Engineer: The target is a DUF5988 family protein from Streptomyces: MGTPHRLTQSLLIALEGGPPEVPDTVRVQTAARPEKVAVAYYGRHEHYEFTGCHVPVQDGTAPLYRWTYSTKIAE

The starting antibody Fv, numbered sequentially along each chain, is: VH: EVQLVESGGGLMRPGGSLKLSCAASGFTFRLYKMSWVRQTPEKRLEWVAYINPYLTAAYYADTEKGRFTISRDNAKNTLYLQLSSLKIEDTAMYYCVRGPTDEGGSLYWGQGTSVTVSS VL: DIKMTQSPSSMYASLGERVTFTCKASQDVYNFVSWFQQRPGKSPKTLIYRASNLADGVPSRFSGSGSGQDYSLTISSLEYEDMGVYFCLQSGDRSQTFGGGTKLELK

The two are predicted to dock like this:
């Protein structure tokens, strides 16, 4: 029996208010629910903040994050 | 067969209010982003608003300045657009448009409902 | 808002000709461009999404291409039923904007 492997934590989150081509849900790698999330979206980061609410999604529920602002990724 | 059937349009005076509806069938409505797009008498297309599958609020075009509210009822497979404080420039054909899912996909357009605002 | 510029506003072509529509974005839209056809008296119909994917039920004579700020829709051989107005849309940001359209008429 080898050394216990640390499990990679991931969280499914729901997104609202951003560019329409951003998926409605994304999975983020995290040990705990973050207050703010930045979603890489081609040449930009789309920034979201936790709303305090959870919403039903296709496979259960997810914490809801609302779009706040966009930043360009430097070239 | 995918169908989107808009209703609730009509002739209104400036300052009036109107609620548009879009009845959806032939697909799993609750999985899709939904939008309202309008076509002016000059034939220009302008998006108005979109809403995520599980939410009651979403993004609105800046030109609406809080006068419009998009909403959806996933149990009834219906999309809504509440128009308030109508202006002459809101005269257009209003289309219900099915957006993508998280898996992507093309836009699908409804039949349209006509809104005319005149004094 | 990202501006989408379509030129020309109208064009004439003969049956069997290759026709190309162009659309220029004011900034990179990362291939999030759709193309629509609106036949006289009808609602718009999606032809192409994400710059180059053919929508279901659209004839293979239609194709899309482009990247960055420059996008094109091509009809390889014009048919009578292709008359109408063609629009592009960028959906790469929240503002989503349409081009002004190009009307296609037979000579």

Analyst: Every structure and binding outcome here is a computational prediction, not a measurement.

Engineer: What does light-chain G92L, in CDR-L3, do?

Analyst: The modelled interaction gets weaker, so the starting design stays. The glycine backbone hydrogen-bonds to target R44. With leucine, the model cannot place the antibody reliably, so there are no new contacts to explain the loss.

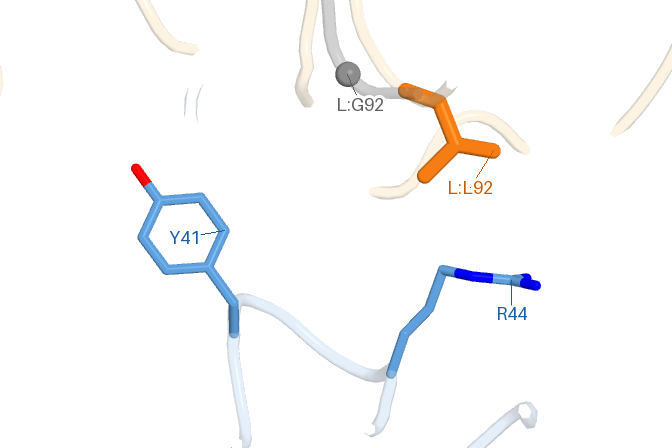
Light-chain G92L beside target Y41 and R44, with the old residue gray, the new one orange and the target's residues blue. Throughout, dashed lines are the polar contacts of just the one model drawn; the text follows the consensus of the predictions, so the two can differ.

Engineer: What about heavy-chain Y54F with light-chain G92L/R94H?

Analyst: This is more likely to bind, by the model, and becomes the best design so far. In CDR-H2, heavy-chain F54 gives up a hydrogen bond to the target D24 backbone, but keeps its packing against A14, D24 and V55 and adds L64. Light-chain L92 rests against target R44, while light-chain H94 loses arginine's contacts and only grazes target G17 and P20. This step alone cannot assign the credit.

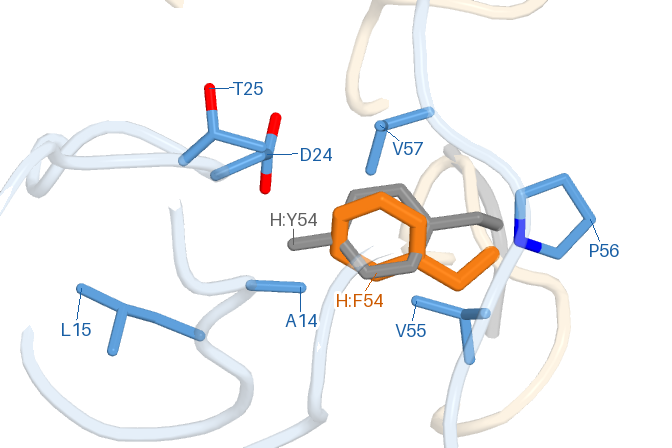
Heavy-chain Y54F among target A14, D24 and V55.

Engineer: How does heavy-chain N52M, in CDR-H2, fare?

Analyst: Binding becomes far less likely, by the model, and the substitution is dropped. The asparagine only brushes target E16 here, which hardly explains the loss, and methionine yields no dependable complex. The longer side chain may not fit.

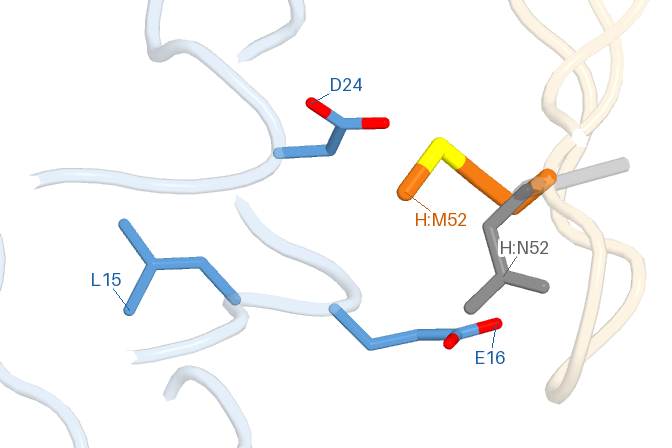
Heavy-chain N52M near target L15, E16 and D24.

Engineer: And heavy-chain F54Y?

Analyst: The modelled interaction gets much weaker, so phenylalanine stays. Its packing against target A14, D24, V55 and L64 gives way to an uncertain placement. Alongside light-chain L92 and H94, one added hydroxyl matters greatly.

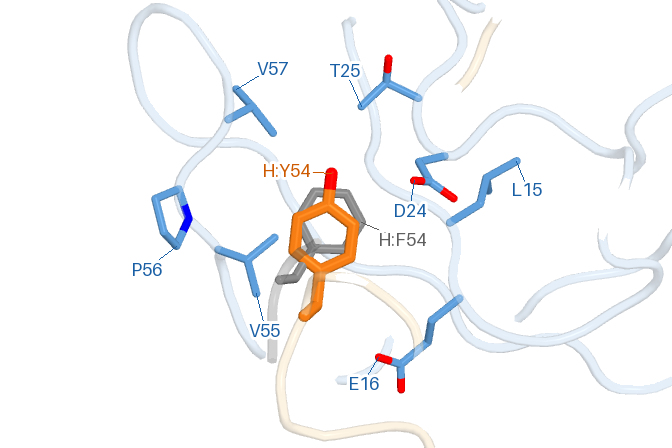
Heavy-chain F54Y near target L15, D24 and V55.

Engineer: What happens with heavy-chain F54Y plus light-chain L92Y/H94R?

Analyst: The modelled interaction gets stronger, making this the best design so far. Heavy-chain Y54 and light-chain R94 recover their hydrogen bonds to the backbones of target D24 and G17, respectively. Both are starting residues, so the net gain over the start belongs to light-chain G92Y. Where leucine met only target R44, tyrosine lies against Y41 and R44, bonds to the Y42 backbone, and bonds through its own backbone to Y41. A ring with a polar tip seems to suit this patch.

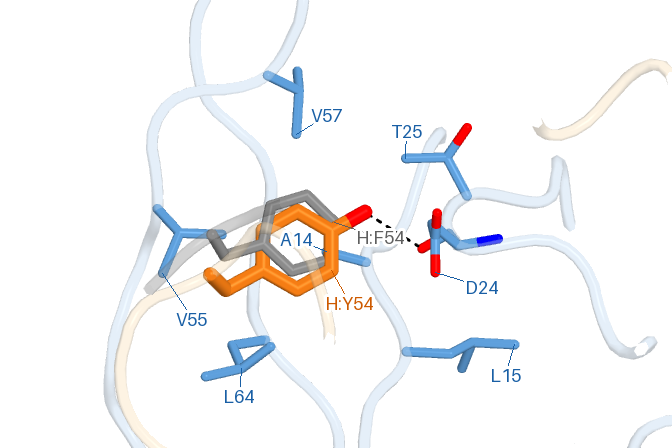
Heavy-chain F54Y among target A14, D24, V55 and L64.

Engineer: What comes of heavy-chain L31G with light-chain F32L/R94K?

Analyst: The design is less likely to bind, by the model, and is set aside. In CDR-H1, heavy-chain G31 loses leucine's contact with target Q58. In CDR-L1, light-chain L32 keeps target E21 and Y42 but misses Y41. Light-chain K94 preserves the charge and packing, but not the bond to the target G17 backbone. Any of these could contribute.

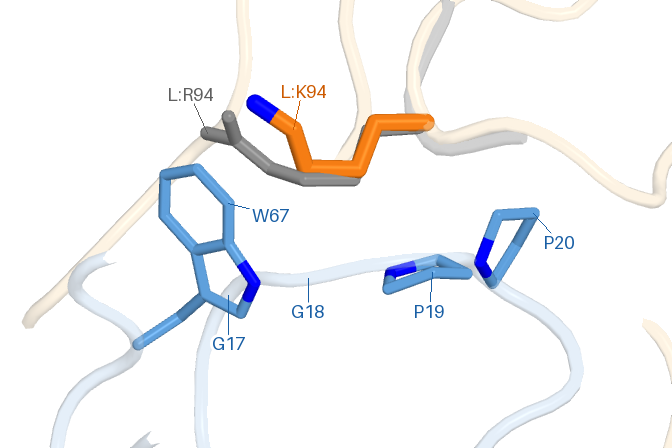
Light-chain R94K beside target G17, G18, P19 and W67.

Engineer: And heavy-chain L31F/N52T with light-chain R50N?

Analyst: That gives a much weaker modelled interaction and is not kept. In the best design so far, heavy-chain N52 touches target E16 and hydrogen-bonds to D24 and the G17 backbone, while light-chain R50, in CDR-L2, forms a salt bridge with target E21. These polar links may be disrupted, but the variant has no trustworthy structure to show it.

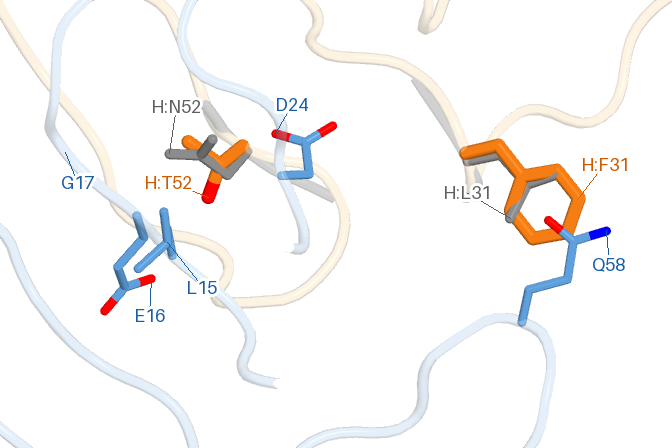
Heavy-chain L31F/N52T overlaid on the earlier design's pose, near target E16, G17, D24 and Q58.

Engineer: What does heavy-chain Y54F do by itself?

Analyst: It makes the modelled interaction stronger and carries forward into the best design so far. The bond to the target D24 backbone goes, but the ring adds L15 to its contacts with A14, D24, V55 and L64. This largely hydrophobic patch probably prefers a ring with no hydroxyl to bury.

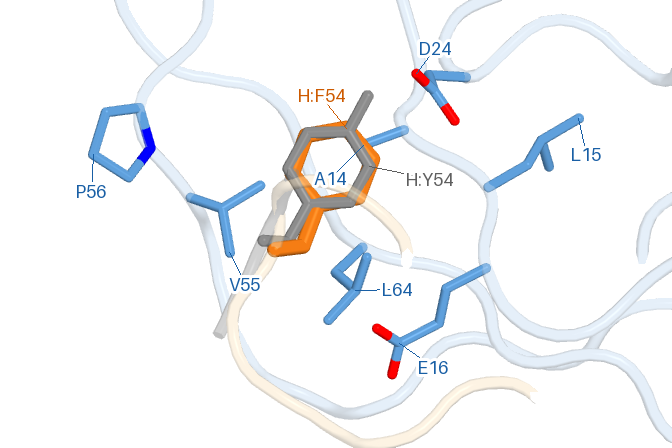
Heavy-chain Y54F among target A14, L15, D24, V55 and L64.

Engineer: How about light-chain R94H alone?

Analyst: By the model, it is far less likely to bind, so arginine stays. Histidine still meets target G18 and W67, but loses P19 and the bond to the G17 backbone, plausibly for lack of reach. Heavy-chain D102, in CDR-H3, also loses its bonds to the backbones of target D24 and T25.

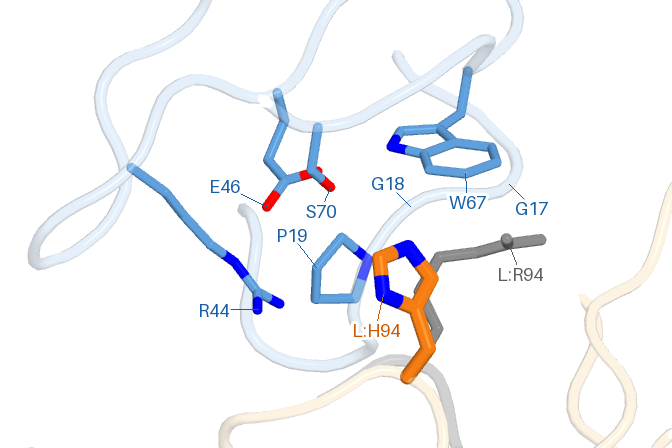
Light-chain R94H near target G17, G18, P19 and W67.

Engineer: And light-chain R94N?

Analyst: The modelled interaction is again much weaker, and arginine is retained. Of arginine's partners, asparagine keeps only target G18. A short polar group apparently cannot replace a long side chain that packs along its length and also donates a hydrogen bond.

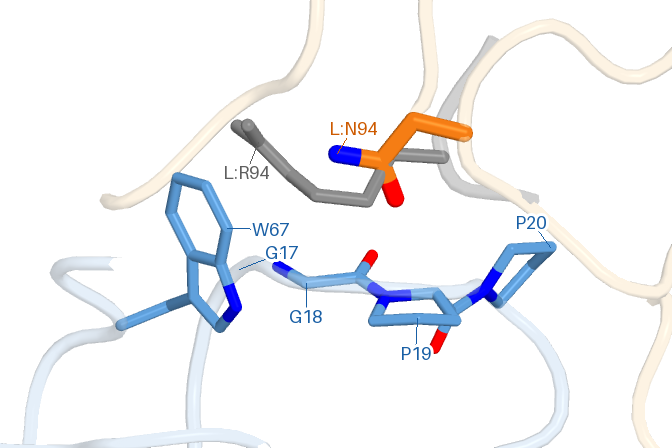
Light-chain R94N beside target G17, G18, P19 and W67.

Engineer: What does the step with heavy-chain T101S and light-chain R50L/Y92L give?

Analyst: A design much less likely to bind, by the model, which is discarded. Light-chain L50 touches target E21 and Y42 but cannot form the salt bridge. Light-chain L92 keeps target R44 and loses tyrosine's links to Y41 and Y42. Heavy-chain position 101, in CDR-H3, has no consistent contact either way, so the light-chain substitutions are the likelier causes.

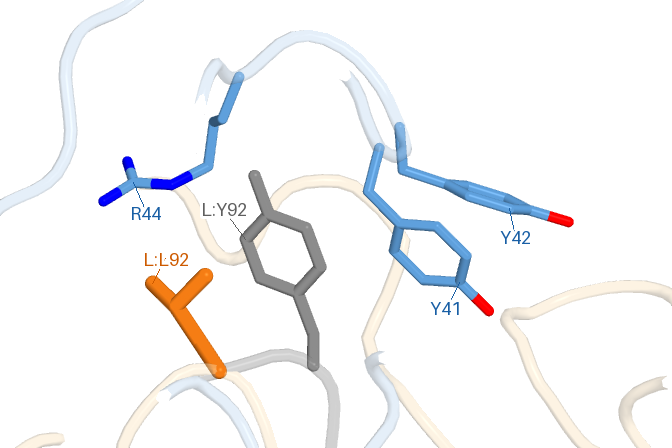
Light-chain Y92L beside target Y41, Y42 and R44.

Engineer: What about heavy-chain R30G with light-chain R50L/R94H?

Analyst: The modelled interaction weakens sharply, and nothing carries forward. No reliable complex emerges. Heavy-chain R30, in CDR-H1, only skims target V57 and Q58, whereas the two light-chain arginines hold target E21 and G17. Light-chain R94H is already costly alone and may be explanation enough.

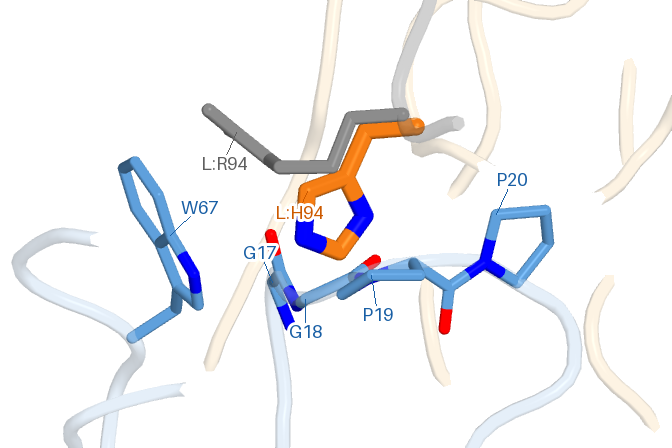
Light-chain R94H overlaid on the earlier design's pose, near target G17, P19 and W67.

Engineer: And heavy-chain N52L/F54Y with light-chain Y92R?

Analyst: The model makes binding far less likely, so the best design so far stands. The placement is uncertain, leaving only inference. Leucine lacks the amide that asparagine offers target G17 and D24, and arginine would bring positive charge near target R44. Tyrosine also reverses a favorable substitution.

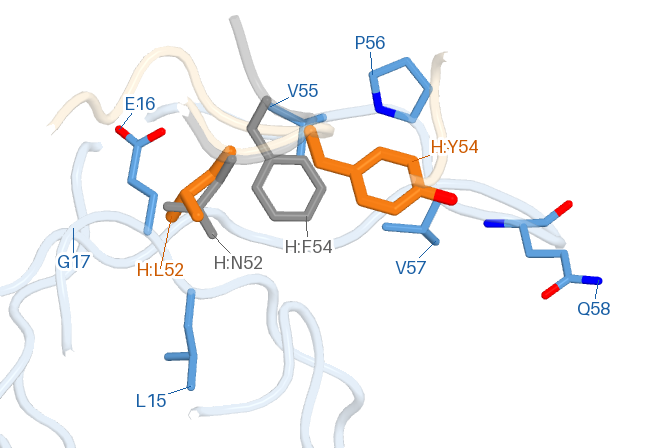
Heavy-chain N52L/F54Y overlaid on the earlier design's pose, near target L15, E16, G17 and V55.

Engineer: How does heavy-chain G105P with light-chain R50L/Y92L turn out?

Analyst: It is rejected, with a much weaker modelled interaction and no credible binding arrangement. The side chains that bond to target E21 and Y42 are gone again. Heavy-chain G105 has no stable target contact, though proline could distort CDR-H3. These effects cannot be separated.

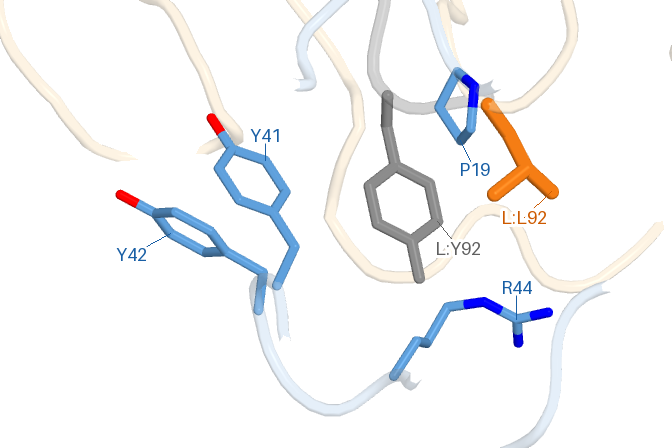
Light-chain Y92L near target P19, Y41, Y42 and R44.

Engineer: And heavy-chain T101S with light-chain R50L/R94H?

Analyst: This is far less likely to bind, by the model, and is not adopted. Neither heavy-chain S101 nor light-chain L50 holds a steady contact, and the salt bridge to target E21 disappears. Light-chain H94 again loses target G17 and P19, which could account for much of the decline.

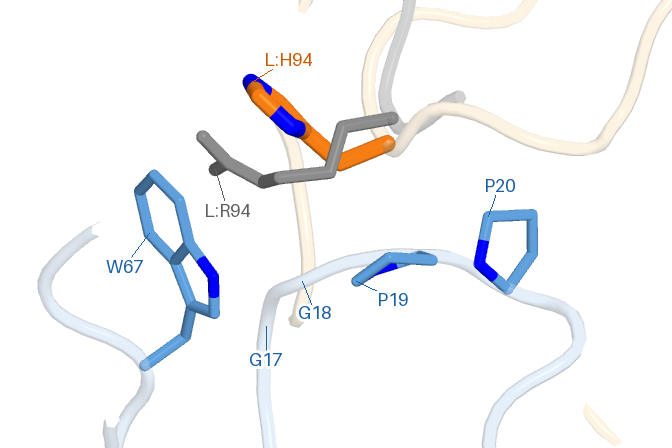
Light-chain R94H beside target G17, G18, P19 and W67.

Engineer: Which design is best overall?

Analyst: The one carrying heavy-chain Y54F and light-chain G92Y. Its interface is confidently predicted, and its modelled interaction is much stronger than the starting design's. Its sequence is: VH: EVQLVESGGGLMRPGGSLKLSCAASGFTFRLYKMSWVRQTPEKRLEWVAYINPFLTAAYYADTEKGRFTISRDNAKNTLYLQLSSLKIEDTAMYYCVRGPTDEGGSLYWGQGTSVTVSS VL: DIKMTQSPSSMYASLGERVTFTCKASQDVYNFVSWFQQRPGKSPKTLIYRASNLADGVPSRFSGSGSGQDYSLTISSLEYEDMGVYFCLQSYDRSQTFGGGTKLELK

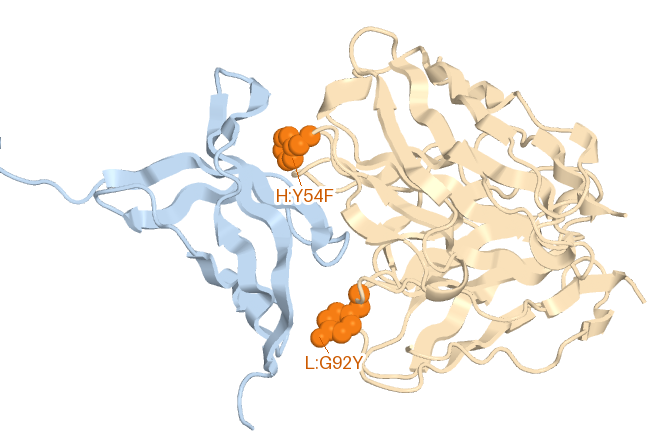
The final complex, target pale blue and binder pale orange, with heavy-chain Y54F and light-chain G92Y as orange spheres.

Engineer: What does this target want from a binder?

Analyst: The predictions favor two different aromatics: phenylalanine at heavy-chain 54 for the hydrophobic patch of target A14, L15, V55 and L64, and tyrosine at light-chain 92 for packing and hydrogen bonding around target Y41, Y42 and R44.

Along target G17 to D24, they favor well-placed polar groups, especially a long arginine at light-chain 94 and a compact asparagine at heavy-chain 52. Heavy-chain K33 and light-chain R50 pair with target D24 and E21, respectively, and light-chain D93 pairs with target R44, though no step isolates these salt bridges.

The predictions argue against histidine or asparagine at light-chain 94, methionine at heavy-chain 52, and leucine in place of tyrosine at light-chain 92. Leucine at light-chain 92 and histidine at 94 both appear in an improved combination, yet each weakens the modelled interaction when introduced alone, so a substitution is best judged separately from its companions.